Side-chain variants of a minibinder against a DUF3024 domain-containing protein

The target is a DUF3024 domain-containing protein from Paenibacillaceae, represented by this sequence: MDPFTIRRLGKLLDGYIDLKVPREVRASVRLKYAWDGDRLTLSEERPDYGSRQWTRTAIAQFRLERGIWSVYALDDDGEWSLVPSITPCPDFERQLERVELDREGVFWTSPALIN

Its site combines charged and aliphatic helical surfaces with neighbouring loops and a largely hydrophobic C-terminal tail. The 88-residue helical binder starts as: IKLRREDYENMSEEEKKKFFEIHKEINEYREKAFEYGEPLRDIFQKLRSLRWKLEVLGKTEEDLEKFQKELEEIKKEYEELAKKYDAQ

Predicted structure:
Amino acid sequence: MDPFTIRRLGKLLDGYIDLKVPREVRASVRLKYAWDGDRLTLSEERPDYGSRQWTRTAIAQFRLERGIWSVYALDDDGEWSLVPSITPCPDFERQLERVELDREGVFWTSPALIN
Amino acid sequence: IKLRREDYENMSEEEKKKFFEIHKEINEYREKAFEYGEPLRDIFQKLRSLRWKLEVLGKTEEDLEKFQKELEEIKKEYEELAKKYDAQ
């Protein structure tokens, strides 16, 4: 990953995370991201009142290969799997929106709106 | 999520029904805004923020009414923008 791309996407993600998460919920949920080479992992953190620490849960991983962003989700075994319904494409912002939309419910923890 | 589950089970059946209806409608409008892409990106983000507020804070009739009103305002904004872009 070239340094210019990392810096550009970092500014985009910082703006997305810091400005779009409502102030009212920031005591209960926050978003973090981390680079590992050409892989960008987006994570959600929530307080664990038992341990008094923030618990991090990985939500999605974006992988860049030859200018194309592929989107991965954790499967039931805790392994990253390509999301079949999300076609790899060069538009990172569009892929982020697909993760936010989460049509199949594979990225975000569903609200405990139970049955 | 256990804390949210416990809160949900303490809600009245009317509150649960209203919560679910608001949540469903938020998701429907997120799908609609998504189809326009960049032009309606701000609407898409407002709906995400509202969904999080609902999921974390939507415990009482008062909170649910507040979020429903916010949803109606975002829907009006959506309709205005969608009409402009559909006319292009």
């Amino acid at each position: 990953m070239d340094p210019f791309t990392i810096r550009r996407l970092g500014k985009l993600l910082d703006g997305y995370i810091d400005l779009k998460v409502p102030r009212e919920v920031r005591a209960s949920v926050r978003l973090k991201y981390a680079w590992d080479g050409d892989r960008l992992t987006l994570s959600e953190e929530r307080p664990d009142y038992g341990s008094r620490q923030w618990t991090r849960t990985a939500i999605a991983q974006f992988r860049l290969e030859r200018g194309i962003w592929s989107v991965y989700a954790l499967d039931d075994d805790g392994e990253w799997s390509l999301v079949p319904s999300i076609t790899p494409c060069p538009d990172f912002e569009r892929q982020l929106e697909r993760v936010e939309l989460d049509r199949e419910g594979v990225f975000w923890t569903s609200p405990a709106l139970i049955n | 999520i256990k804390l949210r589950r416990e809160d949900y089970e303490n809600m009245s059946e009317e509150e649960k029904k209203k919560f679910f209806e608001i949540h469903k409608e938020i998701n429907e409008y997120r799908e609609k805004a998504f189809e326009y892409g960049e032009p309606l990106r701000d609407i898409f983000q407002k709906l995400r923020s509202l969904r999080w507020k609902l999921e974390v804070l939507g415990k009482t009739e008062e909170d649910l009414e507040k979020f429903q009103k916010e949803l109606e305002e975002i829907k009006k904004e959506y309709e205005e923008l969608a009409k402009k872009y559909d006319a292009q």

Structures and outcomes alike are computed, not measured, each effect coming from a comparison of predicted interfaces. Every variant is made from, and judged against, the best design so far, called the baseline. Mutations always refer to the binder.

1. With p.Arg5Lys, predicted binding goes down. Arg5, in the binder's first helix, rests against target Ile114. Lysine keeps the charge, but this variant cannot be placed reliably on the target, so the structural cause is uncertain. Arginine stays.

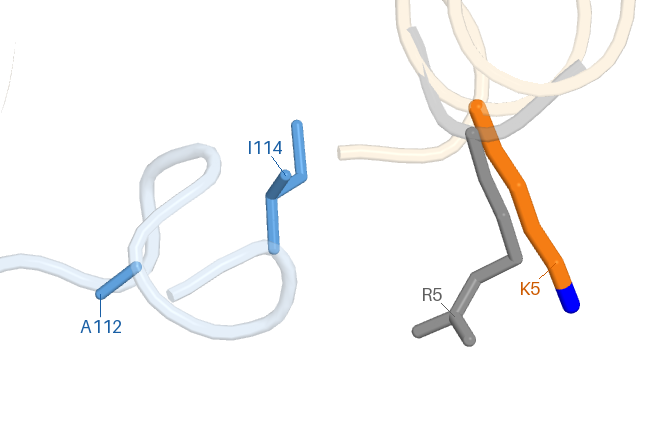
The p.Arg5Lys site beside target Ala112 and Ile114, with the old side chain gray, the new orange and target residues blue. Here and below, any dashes link polar atoms that lie close in one sampled model; the description keeps to bonds found in a majority of the models.

2. If the binder takes on p.Phe20Val, its engagement is expected to be preserved. In the second helix, Phe20 touches target Leu113, whereas the smaller valine finds no lasting partner. That contact appears dispensable here, and the baseline stands.

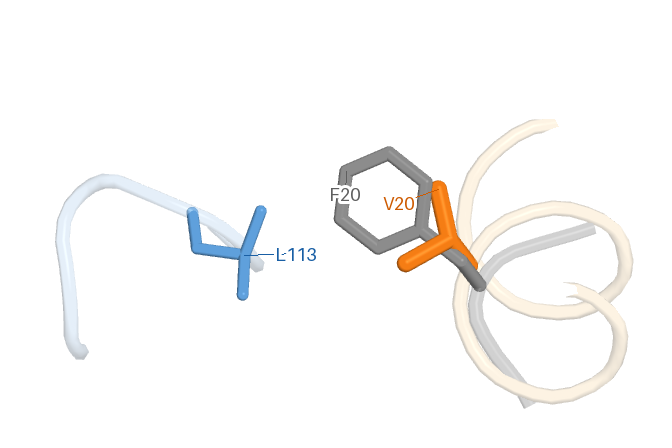
The p.Phe20Val site beside target Leu113.

3. For p.Glu35Trp with p.Arg48His, modelled binding stays put. Glu35, in the second helix, only grazes target Arg94, while tryptophan lies against target Leu101 and Arg103. In the third helix, His48 keeps arginine's contact with target Glu100 but trades target Trp108 for a hydrogen bond to target Lys20. The mutations may be neutral or may cancel; neither is kept.

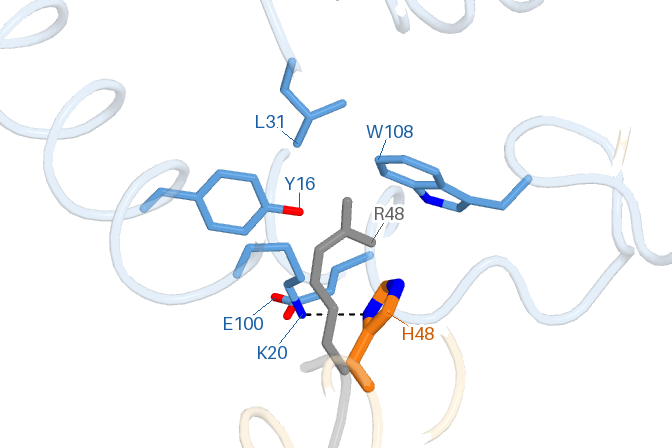
The p.Arg48His site with target Lys20, Glu100 and Trp108.

4. The predicted outcome of p.Arg41His is a loss of binding. Arg41, in the third helix, forms salt bridges with target Glu93 and Glu97. A shorter, mostly neutral histidine probably cannot replace them, although the variant's placement is too uncertain to confirm this. Arginine is retained.

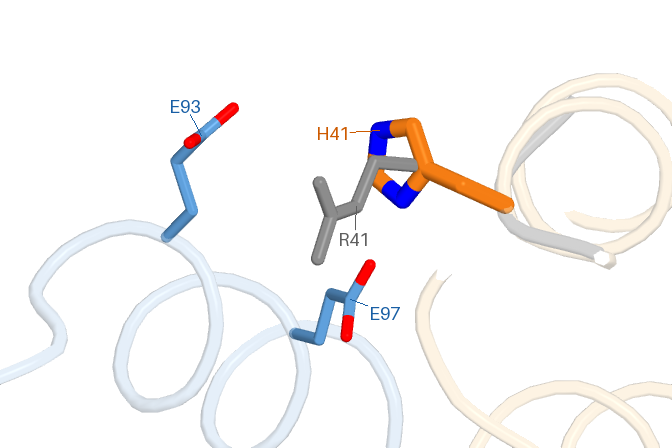
The p.Arg41His variant superposed on the earlier pose, with target Glu93 and Glu97.

5. What happens with p.Arg48Lys is that computed binding falls. Arg48 lies against target Glu100 and Trp108, whereas the lysine variant yields no dependable arrangement. Positive charge alone seems insufficient here, and the mutation is dropped.

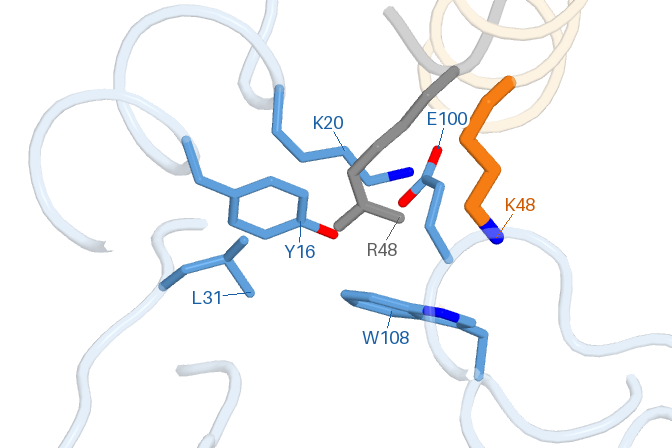
The p.Arg48Lys site with target Lys20, Glu100 and Trp108.

6. If the binder carries p.Arg48Met, its engagement is predicted to be enhanced. Methionine gives up target Trp108, keeps target Glu100 and adds target Tyr16, Leu19 and Lys20. A flexible, uncharged chain plausibly suits the nonpolar parts of these residues and avoids placing a positive charge near the lysine. This variant becomes the baseline.

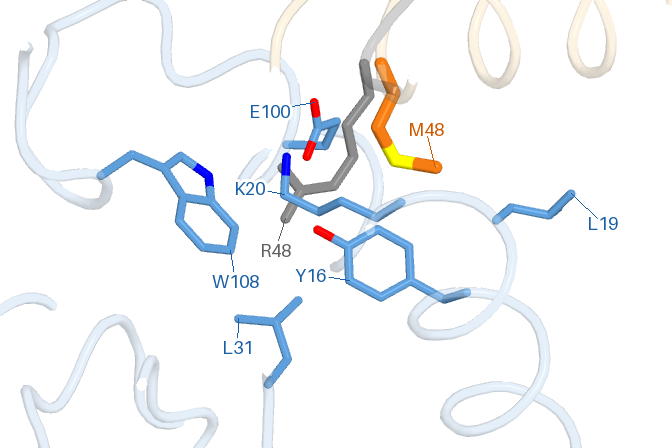
The p.Arg48Met site with target Tyr16, Leu19, Lys20 and Glu100.

7. For p.Tyr8Phe, predicted binding holds steady. Tyr8, in the first helix, now touches target Leu113; phenylalanine, lacking the hydroxyl, makes no persistent contact. Binder Phe19 also leaves that leucine, suggesting that this packing contributes little. Tyrosine stays.

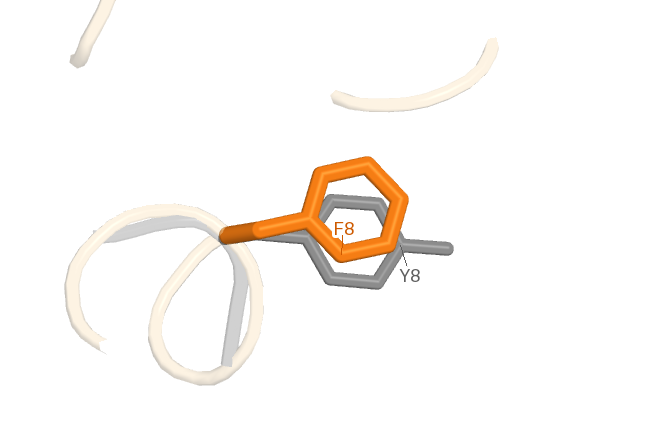
The p.Tyr8Phe site, old binder superposed on the new pose, with no target residue near enough to draw.

8. The modelled outcome of p.Ile1Tyr with p.Gln45Met is no real change in binding. At the binder's N-terminus, both isoleucine and tyrosine merely brush target Arg46 and Ser110. In the third helix, Met45 meets target Leu19 as glutamine does. Neither mutation is carried forward.

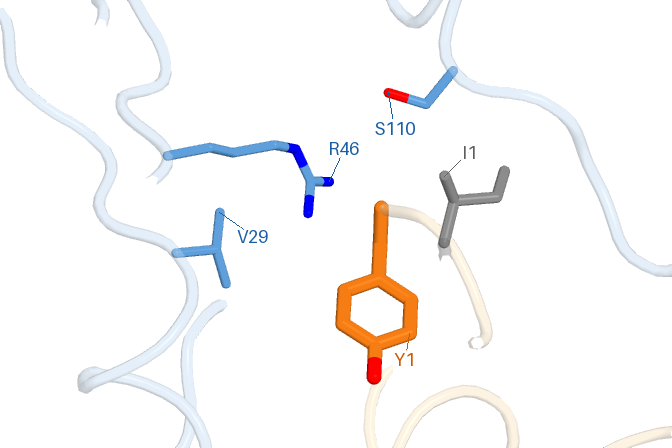
The p.Ile1Tyr site, old binder superposed on the new pose, with target Val29, Arg46 and Ser110.

9. With p.Ile1Met, predicted binding declines. Unlike the loosely engaged isoleucine, Met1 forms backbone hydrogen bonds with target Trp108 and Thr109. However, binder Phe19, Phe20 and Arg41 lose their packing against target Leu113, Ile114 and Glu97, respectively. These losses may outweigh the new bonds, and isoleucine remains.

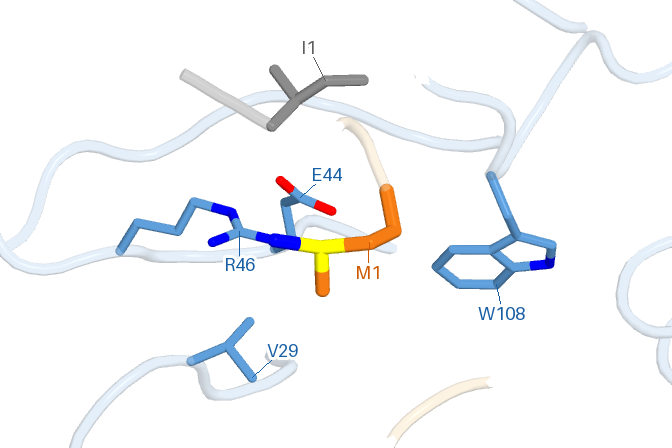
The p.Ile1Met site, old binder superposed on the new pose, with target Val29, Glu44, Arg46 and Trp108.

10. If the binder takes on p.Phe34Asp, its engagement is expected to be impaired. From the second helix, Phe34 covers target Arg94, Glu97, Arg98, Leu101 and Arg103. Aspartate replaces this packing with salt bridges to target Arg94 and Arg103. Despite its charges, the patch seems to prefer a broad ring against its leucine and the aliphatic stems of its polar residues. Phenylalanine is kept.

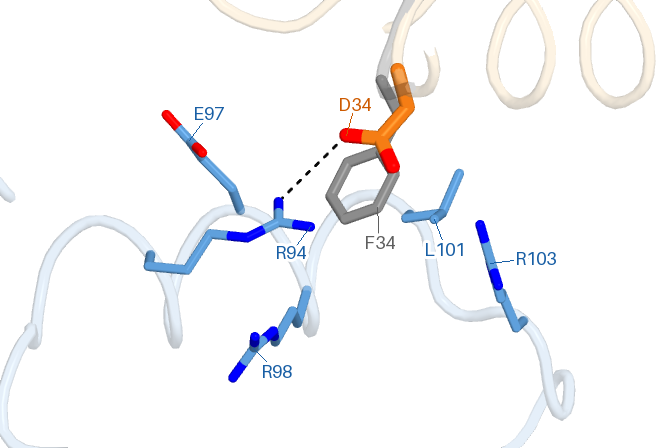
The p.Phe34Asp site with target Arg94, Glu97, Arg98, Leu101 and Arg103.

11. For p.Arg30Met, computed binding rises sharply. Arg30, in the second helix, hydrogen-bonds to the backbone of target Glu100 and Leu101, which methionine scarcely reaches. Binder Arg51 now engages target Glu100 through a salt bridge and a hydrogen bond to its backbone, despite approaching the like charge of target Lys20. Removing one arginine may thus admit a better-placed one. This variant becomes the baseline.

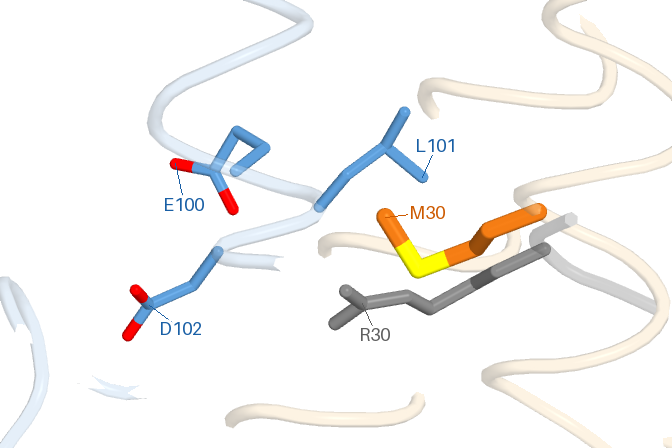
The p.Arg30Met site with target Glu100, Leu101 and Asp102.

12. The outcome of p.Arg41Val is a predicted loss of binding. Valine forfeits the salt bridges to target Glu93 and Glu97 and only skims the latter, while binder Gln45, Met48 and Ser49 lose contacts with target Leu19. Together with the histidine result, this suggests that the acidic pair needs a long, positive partner. The baseline stands.

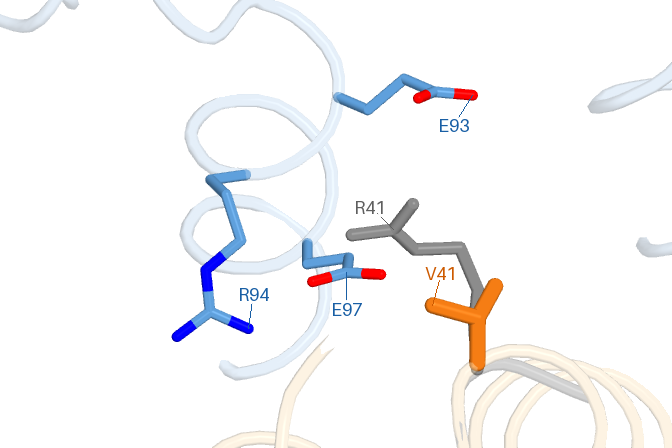
The p.Arg41Val site with target Glu93, Arg94 and Glu97.

13. What happens with p.Ser49Trp is that modelled binding goes down. Ser49, in the third helix, hydrogen-bonds to the backbone of target Leu19. Tryptophan leans on that leucine instead, while binder Gln45 and Met48 lose hold of it. The bulky ring probably disrupts its neighbours' fit, and serine stays.

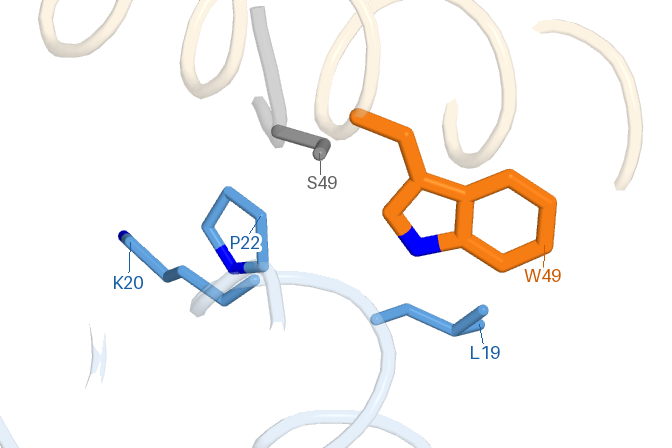
The p.Ser49Trp site with target Leu19, Lys20 and Pro22.

14. If the binder acquires p.Phe19Tyr and p.Trp52Thr, its engagement is predicted to improve. In the second helix, Tyr19 gives up phenylalanine's contact with target Leu113. In the third, Trp52 lies against target Lys20, Val21, Val29 and Leu31; threonine instead touches target Lys20 and Pro22 and hydrogen-bonds to the lysine's backbone. Binder Ile1 now reaches target Lys20 and Val29, and binder Lys2 gains a backbone hydrogen bond with target Arg46. The smaller residue may make room for the binder's N-terminus, but neither mutation can be credited alone. Both enter the baseline.

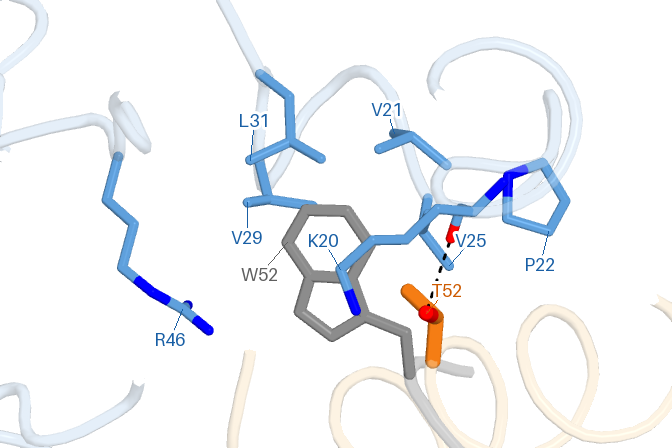
The p.Trp52Thr site with target Lys20, Val21, Pro22, Val29 and Leu31.

15. For p.Asn10Gly, predicted binding stays put. Neither residue at this first-helix position contacts the target consistently. Binder Lys2 and Leu3 lose some contacts with the target's tail, at no evident cost. The mutation is not adopted.

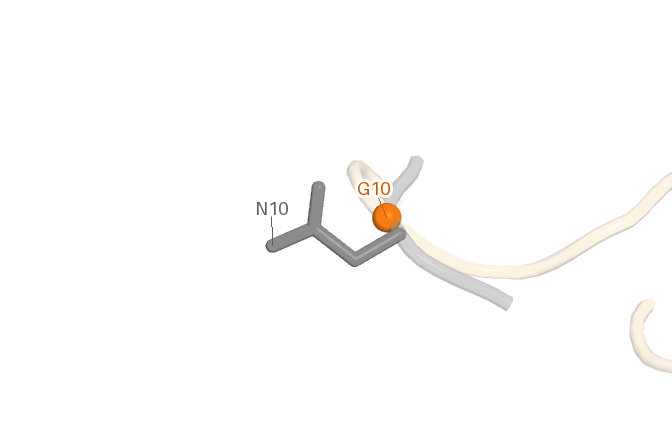
The p.Asn10Gly site, with no target residue near enough to draw.

16. The computed outcome of p.Arg5Lys with p.Asn10Gly is essentially unchanged binding. Arg5 hydrogen-bonds to the backbone of target Pro111 and Ala112 and rests on target Ile114. Lysine only grazes this tail, and position 10 remains unengaged. The contrast with the first variant suggests that the cost of lysine depends on the surrounding design. Neither mutation is kept.

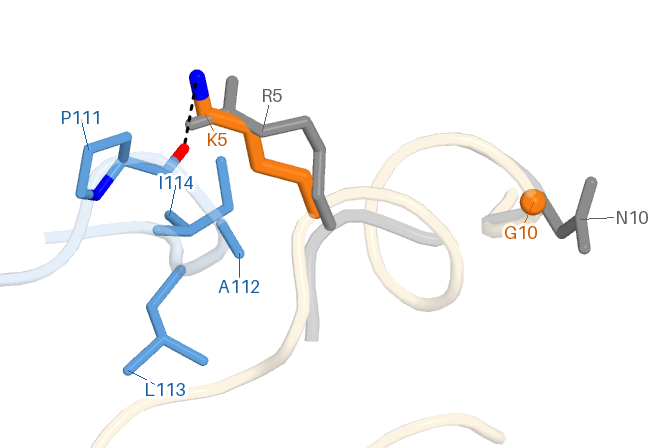
The p.Arg5Lys and p.Asn10Gly variant with target Pro111, Ala112, Leu113 and Ile114.

17. With p.Arg5Trp and p.Glu31Phe, modelled binding holds level. Trp5 retains contact with target Ile114 but lacks arginine's hydrogen bonds. In the second helix, Phe31 keeps glutamate's contact with target Leu101 and lies against target Arg103, which loses its salt bridges to binder Glu31 and Glu35. New packing may offset the lost polar contacts. The baseline is unchanged.

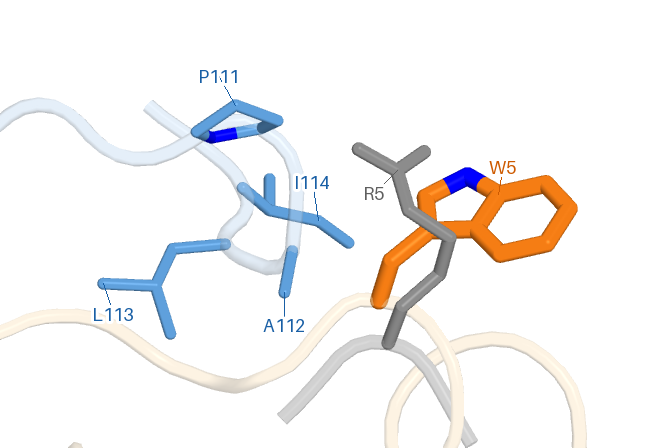
The p.Arg5Trp site with target Pro111, Ala112, Leu113 and Ile114.

The best design is variant 14, which carries p.Phe19Tyr, p.Arg30Met, p.Arg48Met and p.Trp52Thr. Its interface is confidently modelled, and its predicted binding ranks far above that of the starting design. Its sequence is: IKLRREDYENMSEEEKKKYFEIHKEINEYMEKAFEYGEPLRDIFQKLMSLRTKLEVLGKTEEDLEKFQKELEEIKKEYEELAKKYDAQ

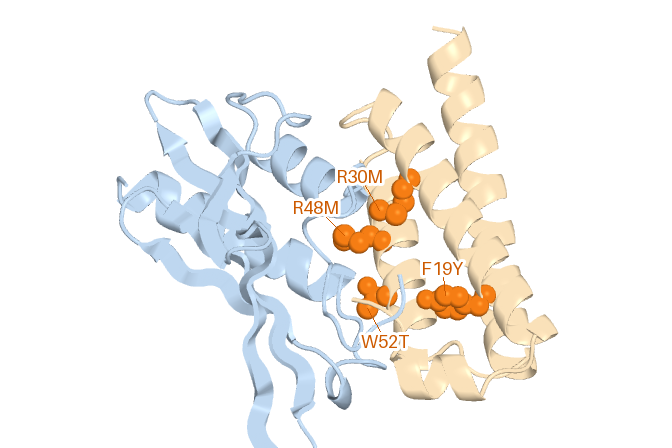
The final complex, with the target pale blue, the binder pale orange and side chains differing from the start as orange spheres.

The predictions favour an interface carried by the binder's second and third helices: an aromatic ring at position 34 against target Leu101 and its charged neighbours, arginine at 41 for target Glu93 and Glu97, and methionine at 48 against target Tyr16 and Leu19. They also favour a small hydrogen-bond donor at 49, and methionine over arginine at 30, apparently leaving target Glu100 to binder Arg51. Threonine at 52 and tyrosine at 19 are supported only as a pair. Contacts with the target's tail are generally more forgiving. The predictions argue against aspartate at 34, shorter neutral residues at 41, lysine at 48, bulk at 49 and, in the backgrounds where each is tested alone, methionine at 1 and lysine at 5.